Q: How does a nanobody grip a patch that mixes acidic and basic side chains, aromatic rings, and a loop of small residues offering little beyond backbone? The target is the FDX-ACB domain of the phenylalanine--tRNA ligase beta subunit from Cupriavidus pinatubonensis.

Target sequence: SKFPAAVRDLAVVVKQSVRVQDMLDSMRAALDKQGCGRFCQSLVLFDEFRPKAASAAIGADEKSLAFRVTLQDTGSTLQDETVDSAVRCMVDALGEAFQARLR

Starting nanobody: EVQLVESGGGLVQPGGSLTLSCAASGFTFSNYGMAWYRQAPGKKRELVAGVDRNGVTRYMDSVKGRFTISRDNAKNSVYLQMNSLRAEDTAVYYCAAEFLGRELYPYWGQGTLVTVSS

A model of the two together, with the target as the first chain:
Amino acid sequence: SKFPAAVRDLAVVVKQSVRVQDMLDSMRAALDKQGCGRFCQSLVLFDEFRPKAASAAIGADEKSLAFRVTLQDTGSTLQDETVDSAVRCMVDALGEAFQARLR
Amino acid sequence: EVQLVESGGGLVQPGGSLTLSCAASGFTFSNYGMAWYRQAPGKKRELVAGVDRNGVTRYMDSVKGRFTISRDNAKNSVYLQMNSLRAEDTAVYYCAAEFLGRELYPYWGQGTLVTVSS
């Protein structure tokens, strides 16, 4: 039987020049390093905002990107702590590689 | 309900200093970017300085080195220290709170007048 999936959204701000595929690759590598790559059913960009002018929250040379990760273990229900730790590692990887910050 | 209350405006001589304050309530302050905008007669409202939820600051070119924005999340407040004031800084200054979700959602204060004049 199929165990429930865990779904998490994460949203970050990066420079507009940062390529989305490079971000996806970095997050997949972070999942693999945590031993969670085999649980990843999907990791997709589902929202993008590019401002027309600078503001306090986001610069004119930046963009806001939201990603949805779906994790599922076919043999058990993933613990929230495991899922949340994996997402934290994905966010940390984006910060280190691309100077991403949480939205 | 979201409230932003500006204070600290007034009349000051060129070269002088003022500190603007904005007290916020009705939202989770640490989740918002905070900004000061200004609008002089006949001109568009423009971003003067901003600080995002992560502490990253931005300034318009003409105020860099003269103005400093800061935020105190414990007091739900944002400040603008304005030094070396010039006549062209005369404007109504507005505190803004900006939530960055799928788009940018601003909330505005009522404004405080700063007049730089001999």
């Amino acid at each position: 039987s199929k165990f429930p999936a865990a779904v998490r959204d994460l949203a970050v701000v990066v420079k507009q020049s940062v390529r989305v595929q490079d971000m996806l690759d970095s997050m997949r590598a972070a999942l693999d390093k945590q031993g969670c790559g085999r649980f990843c059913q999907s990791l997709v960009l589902f929202d993008e905002f590019r401002p027309k002018a600078a503001s306090a929250a986001i610069g004119a040379d930046e963009k806001s990107l939201a990603f949805r990760v779906t994790l599922q273990d076919t043999g058990s229900t993933l613990q929230d702590e495991t899922v949340d730790s994996a997402v934290r590692c994905m966010v940390d990887a984006l910060g280190e590689a691309f100077q991403a910050r949480l939205r | 309900e979201v409230q932003l209350v500006e204070s600290g405006g007034g009349l000051v001589q060129p070269g002088g200093s003022l500190t603007l304050s904005c007290a916020a309530s009705g939202f989770t302050f640490s989740n918002y970017g905070m900004a000061w905008y200004r609008q002089a007669p006949g001109k568009k409202r423009e971003l003067v300085a901003g600080v995002d939820r992560n502490g990253v600051t931005r300034y318009m070119d003409s105020v860099k080195g003269r103005f400093t924005i800061s935020r105190d999340n414990a007091k739900n407040s944002v400040y603008l220290q304005m030094n070396s004031l010039r006549a062209e800084d005369t404007a109504v200054y507005y505190c803004a709170a900006e939530f960055l979700g799928r788009e940018l959602y601003p909330y505005w204060g009522q404004g405080t007048l700063v007049t730089v004049s001999s």

A: It has to match charge and shape together. Every structure and binding effect here is computed by a predictive model, and none is measured. Numbering runs sequentially along each chain, without an antibody scheme.

Q: The first trial is Asp52→Met in CDR2. The aspartate rests against target Ala57 and forms a salt bridge with target Arg101. What happens?

A: The modelled interface deteriorates sharply, and the binder has no reliable placement. Methionine may be too long or too greasy for this spot.

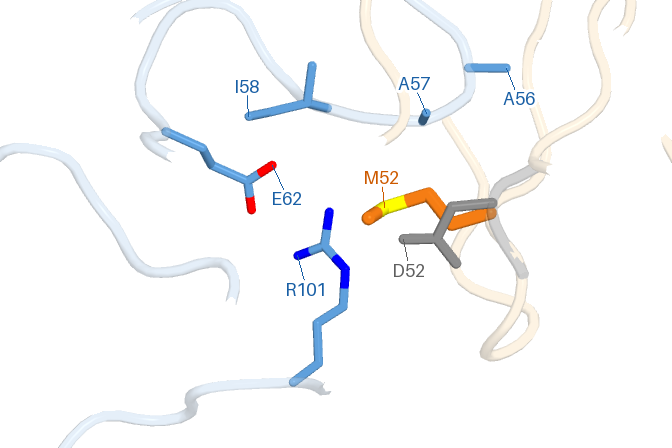
Asp52→Met is overlaid on the earlier pose near target Ala57, Glu62 and Arg101, with the old side chain gray, the new one orange and target residues blue. Here and below, any dashes link polar atoms that lie close in one sampled model; some don't hold up in repeat predictions, and the text doesn't count them.

Q: What about Arg102→Gly in CDR3, where the arginine pairs with target Asp47?

A: That is a large predicted loss, with no dependable pose. Glycine removes the salt bridge and may also loosen the loop.

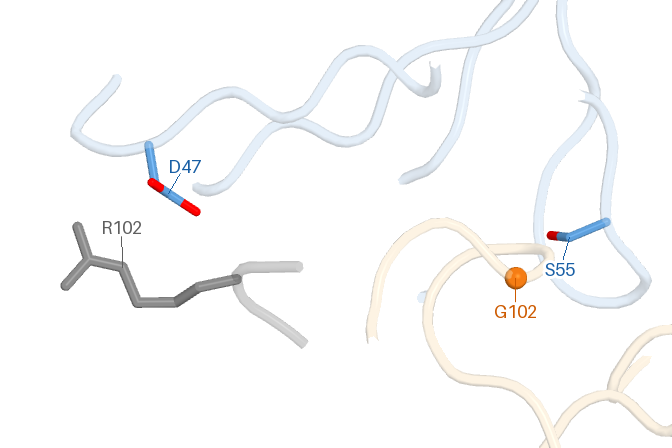
Arg102→Gly is overlaid on the earlier pose, with target Asp47 and Ser55.

Q: And Arg102→Ala, at the same contact with target Asp47?

A: It too is predicted to be very harmful, leaving the docking uncertain. Alanine is less flexible than glycine, so the missing arginine side chain is the likelier shared cause.

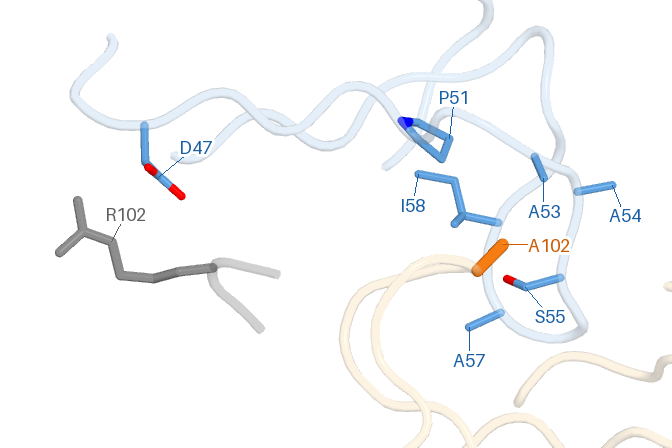
Arg102→Ala is overlaid on the earlier pose, with target Asp47, Ser55 and Ile58.

Q: Binder Phe99, in CDR3, has no consistent contact with the target. What does Phe99→Tyr do?

A: The modelled interface improves, and this variant becomes the current lead. Tyrosine makes no consistent contact either, so the contacts don't explain the gain.

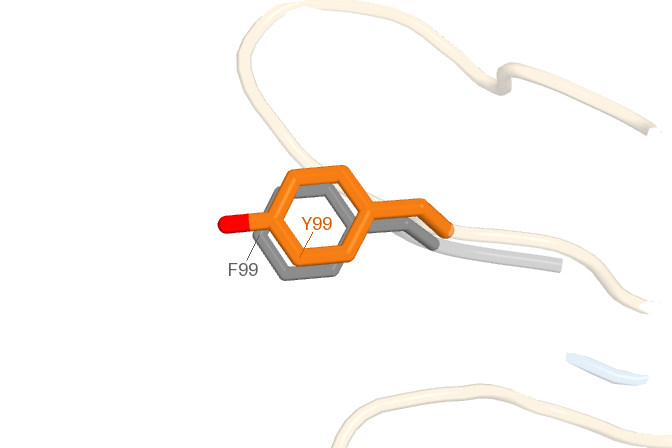
Phe99→Tyr is shown, with no target residue close enough to draw.

Q: With Tyr99 carried forward, how does Glu103→Arg fare? This CDR3 glutamate lies against target Phe49.

A: The predicted loss is large, and no trustworthy complex emerges. A longer, oppositely charged side chain may be hard to accommodate in this particular sequence.

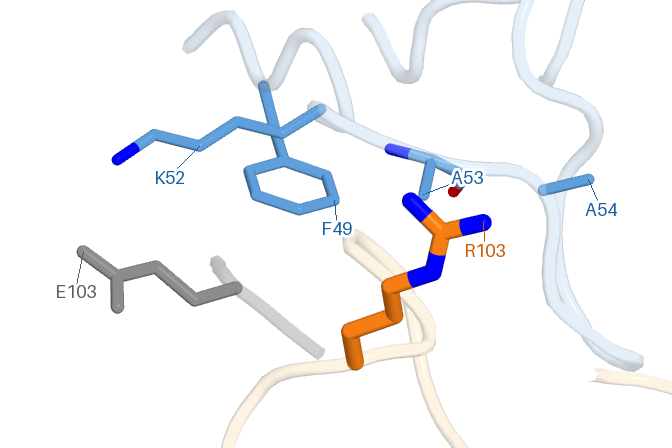
Glu103→Arg is overlaid on the earlier pose, with target Phe49 and Lys52.

Q: Take Glu98→Ile + Leu100→Ile in CDR3. The glutamate hydrogen-bonds to target Ser55 and the backbone of Ala56 and Ala57. The leucine nestles among target Phe49, Ala57, Ile58 and Arg103.

A: Together they are predicted to be very harmful, and the pose becomes uncertain. Isoleucine's side chain cannot make those hydrogen bonds, and it branches closer to the backbone than leucine's. Either swap could be responsible.

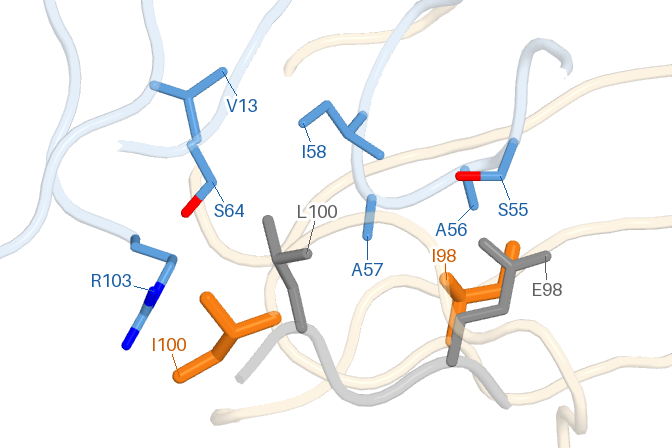
Glu98→Ile + Leu100→Ile is overlaid on the earlier pose, with target Ser55 through Ile58 and Arg103.

Q: What of Val56→Tyr + Arg58→Lys in CDR2? The valine grazes target Arg101. The arginine sits near that same positive residue, pairs with target Glu62 and hydrogen-bonds to the backbone of target Ser55.

A: The modelled interface deteriorates badly, with no clear binding position. Lysine keeps the charge but may not reach both partners, or tyrosine may crowd the site.

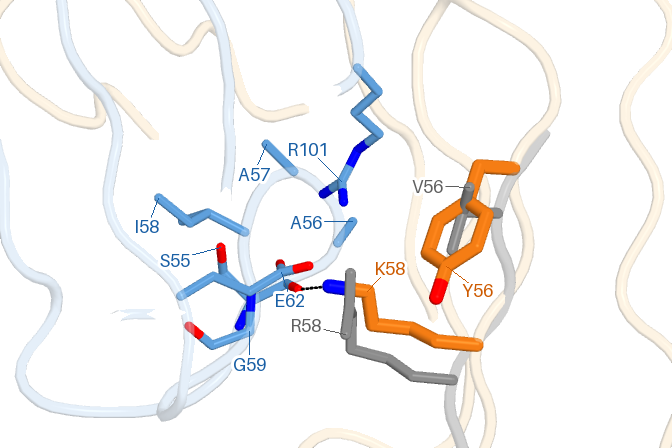
Val56→Tyr + Arg58→Lys is shown with target Ser55, Glu62 and Arg101.

Q: Asp52→Met comes up again, now alongside Tyr99. The aspartate still touches target Ala57 and pairs with target Arg101. What is the result?

A: Again a large predicted loss, without a settled pose. Tyr99 apparently does nothing to help methionine fit.

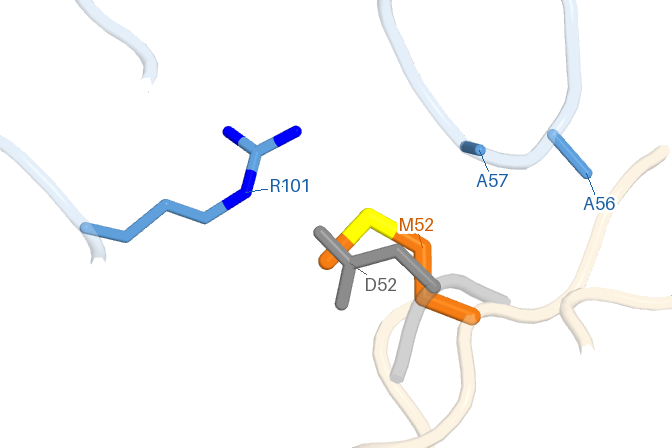
Asp52→Met is shown with target Ala56, Ala57 and Arg101.

Q: How about Pro106→Glu, at a CDR3 position with no regular target contact?

A: It is predicted to be harmless but brings no gain, so the current lead keeps proline. Glutamate finds no regular partner either, which probably explains the tolerance.

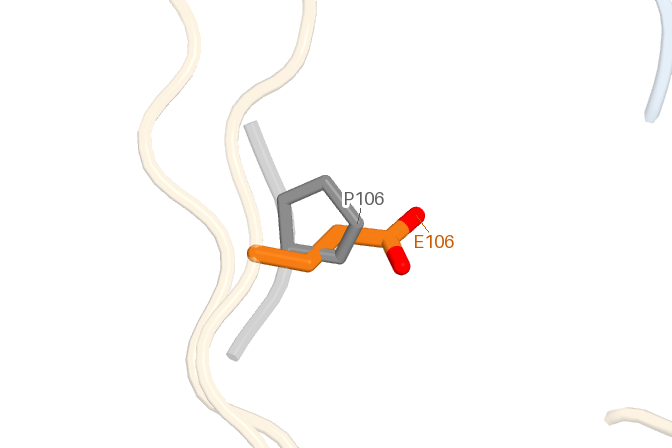
Pro106→Glu is shown, with no target residue close enough to draw.

Q: Binder Leu104, in CDR3, leans on target Phe49. What follows from Leu104→Ser?

A: A steep predicted loss, and the binder can't be placed reliably. Small, polar serine probably leaves the aromatic ring without its hydrophobic cover.

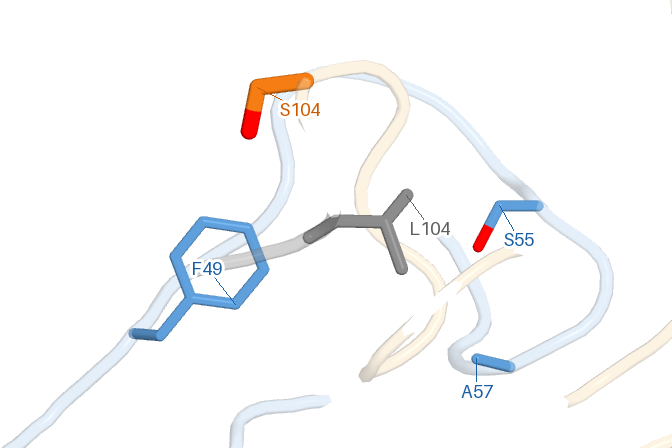
Leu104→Ser is overlaid on the earlier pose, with target Phe49, Ser55 and Ala57.

Q: Glu98→Tyr + Arg102→Val changes the residues that meet the target's Ser55 loop and Asp47, respectively. How does that go?

A: The modelled interface deteriorates greatly, leaving no credible pose. Both sets of polar contacts are presumably disrupted, though their shares can't be separated.

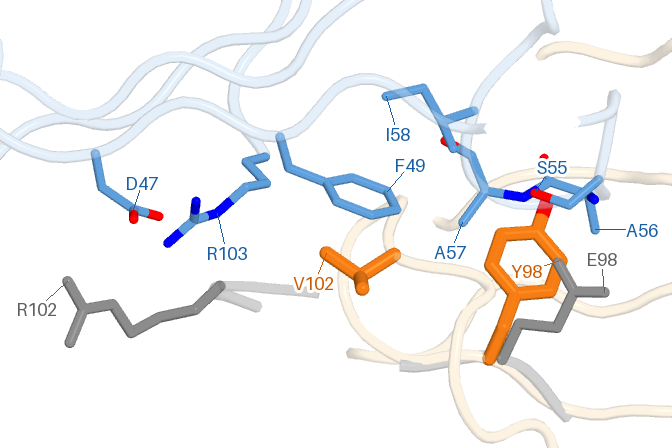
Glu98→Tyr + Arg102→Val is overlaid on the earlier pose, with target Asp47, Phe49 and Ser55 through Ile58.

Q: And Arg58→Leu alone? The arginine bonds to target Ser55 and Glu62 but lies near the like charge of target Arg101.

A: The swap is predicted to be very harmful, and the docking is unresolved. The salt bridge and backbone hydrogen bond seem to outweigh any repulsion that leucine relieves.

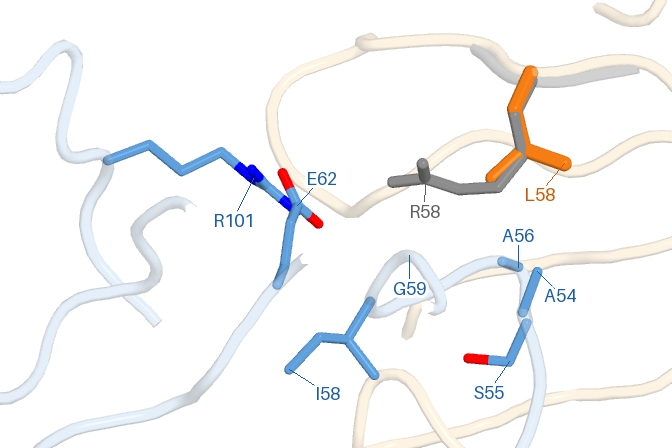
Arg58→Leu is overlaid on the earlier pose, with target Ser55, Glu62 and Arg101.

Q: Next is Glu98→Lys + Gly101→Met. The glutamate holds the target's Ser55 loop, while the CDR3 glycine's backbone hydrogen-bonds to target Arg103.

A: The predicted loss is severe, with no convincing placement. Lysine's side chain cannot accept hydrogen bonds as glutamate's does, and methionine may strain a turn suited to glycine. Either could be enough.

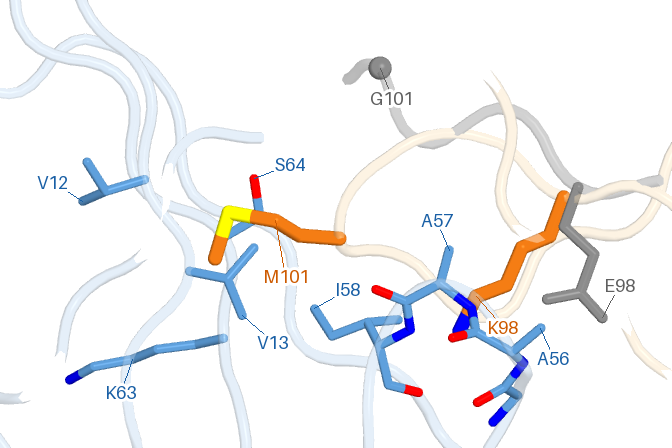
Glu98→Lys + Gly101→Met is overlaid on the earlier pose, with target Val13, Ser55 through Ile58 and Ser64.

Q: What about Val51→Asn + Glu98→Asp? The CDR2 valine only brushes target Ala56, in the loop that the glutamate binds.

A: The modelled interface deteriorates sharply, and the pose is uncertain. Aspartate keeps the charge but is one carbon shorter, so it may fall short of the loop. Asparagine could also disturb the binder's own packing.

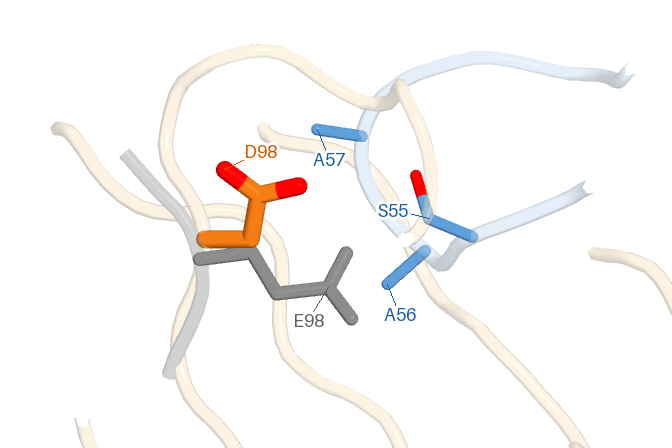
Glu98→Asp is overlaid on the earlier pose, with target Ser55, Ala56 and Ala57.

Q: In Gly50→Arg + Arg102→Tyr, the CDR2 glycine just reaches target Ala56, and the outgoing arginine pairs with target Asp47. What is predicted?

A: A large loss, with no dependable complex. Tyrosine cannot form the salt bridge, like the other replacements at 102, but a bulky arginine at 50 may also clash.

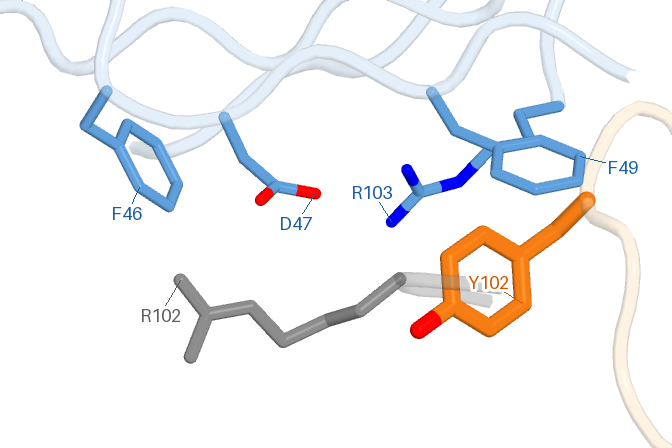
Arg102→Tyr is overlaid on the earlier pose, with target Phe46, Asp47, Phe49 and Arg103.

Q: Glu103→Lys + Leu104→Ser changes two binder residues that touch target Phe49. How does the pair do?

A: It is predicted to be very harmful, again without a clear pose. Ser104 alone gives a large predicted loss, so this says little about lysine except that it offers no rescue.

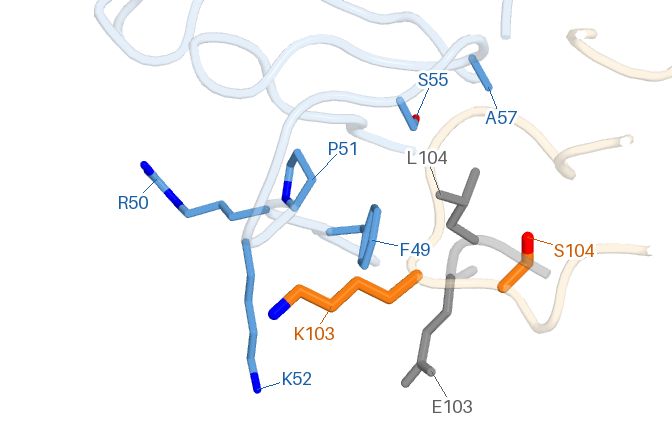
Glu103→Lys + Leu104→Ser is overlaid on the earlier pose, with target Phe49, Arg50 and Lys52.

Q: Consider Gly33→Ala + Glu103→Arg. The CDR1 glycine skims target Ala56, and the glutamate rests on target Phe49.

A: The modelled interface improves, and both swaps join the current lead. Binder Ala33 fits against target Ala56 and Ala57. Binder Arg103 keeps the contact with target Phe49 and adds a salt bridge to target Asp47. Meanwhile, binder Asp52 loses its contacts with target Ala57 and Arg101, and binder Asn54 loses its hydrogen bond to the backbone of target Leu102.

Glu103→Arg alone is a large predicted loss in the same background, so Ala33 makes the difference, perhaps by seating the target loop with its methyl group. Ala33 is never tried alone, so the arginine's contribution remains unknown.

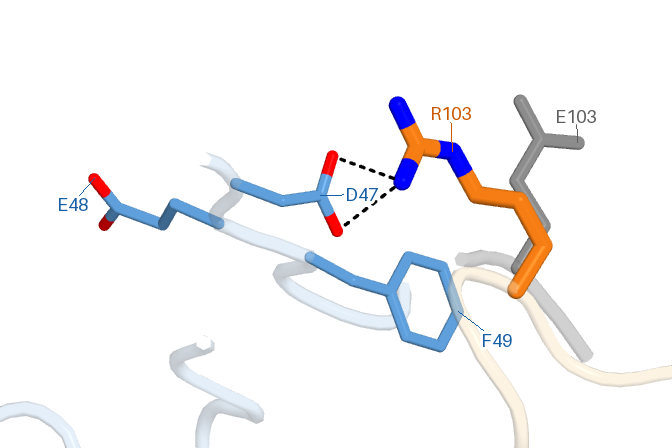
Glu103→Arg is shown with target Asp47, Glu48 and Phe49.

Q: From there, what does Val51→Met do, where the valine lightly touches target Ala56?

A: The modelled interface is about as good as before, and the current lead keeps valine. Methionine also only grazes target Ala56, which may be why. Binder Asp52 regains its salt bridge with target Arg101, and binder Leu100 its contact with target Ala57, without a net predicted gain.

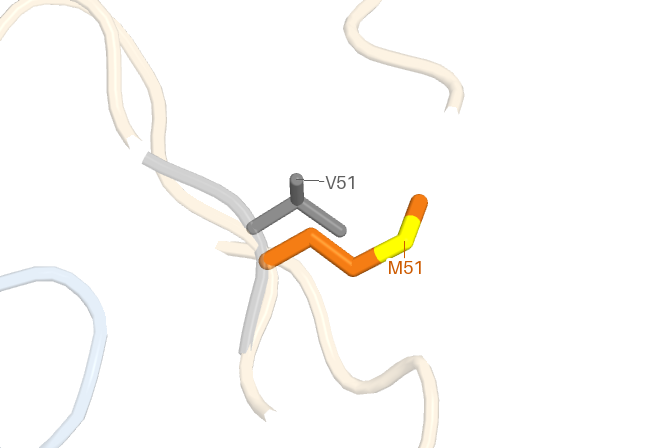
Val51→Met is shown, with no target residue close enough to draw.

Q: Which design comes out best overall?

A: The one carrying Gly33→Ala + Phe99→Tyr + Glu103→Arg, a large predicted gain over the start with a confidently modelled interface.

Its sequence: EVQLVESGGGLVQPGGSLTLSCAASGFTFSNYAMAWYRQAPGKKRELVAGVDRNGVTRYMDSVKGRFTISRDNAKNSVYLQMNSLRAEDTAVYYCAAEYLGRRLYPYWGQGTLVTVSS

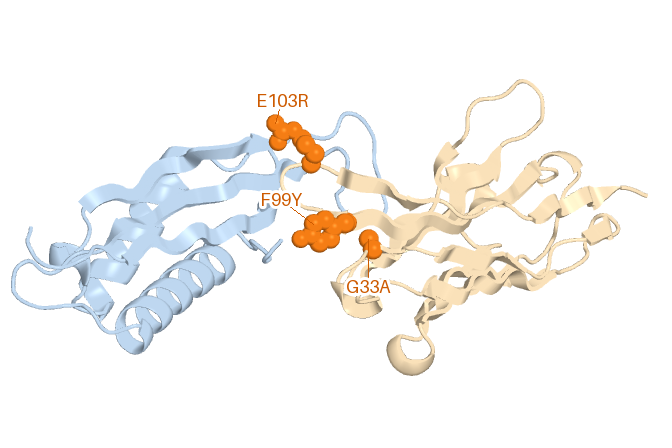
The whole final complex is shown with the target pale blue, the binder pale orange and the side chains that differ from the start as orange spheres.

Q: So what does this target want from a binder?

A: The predictions favor hydrophobic cover for target Phe49 from binder Leu100 and Leu104, with polar contacts around it. Binder Arg102 pairs with target Asp47, and binder Arg58 links target Glu62 to the target's Ser55 backbone. Binder Glu98 hydrogen-bonds to the target's Ser55 to Ala57 stretch, while binder Ala33 and framework Leu47 give that loop nonpolar support. Binder Arg53 and Gly101 hydrogen-bond to target Arg103.

Arginine at binder position 103 is favored only alongside Ala33, and tyrosine at 99 is favored for no visible reason. Binder positions 51 and 106 tolerate methionine and glutamate, respectively.

The predictions argue against giving up binder Arg58 or Arg102, putting serine at 104, or putting methionine at 52, even though the Asp52 salt bridge appears dispensable. They also favor keeping binder Glu98, with the caution that every replacement there comes with a second swap.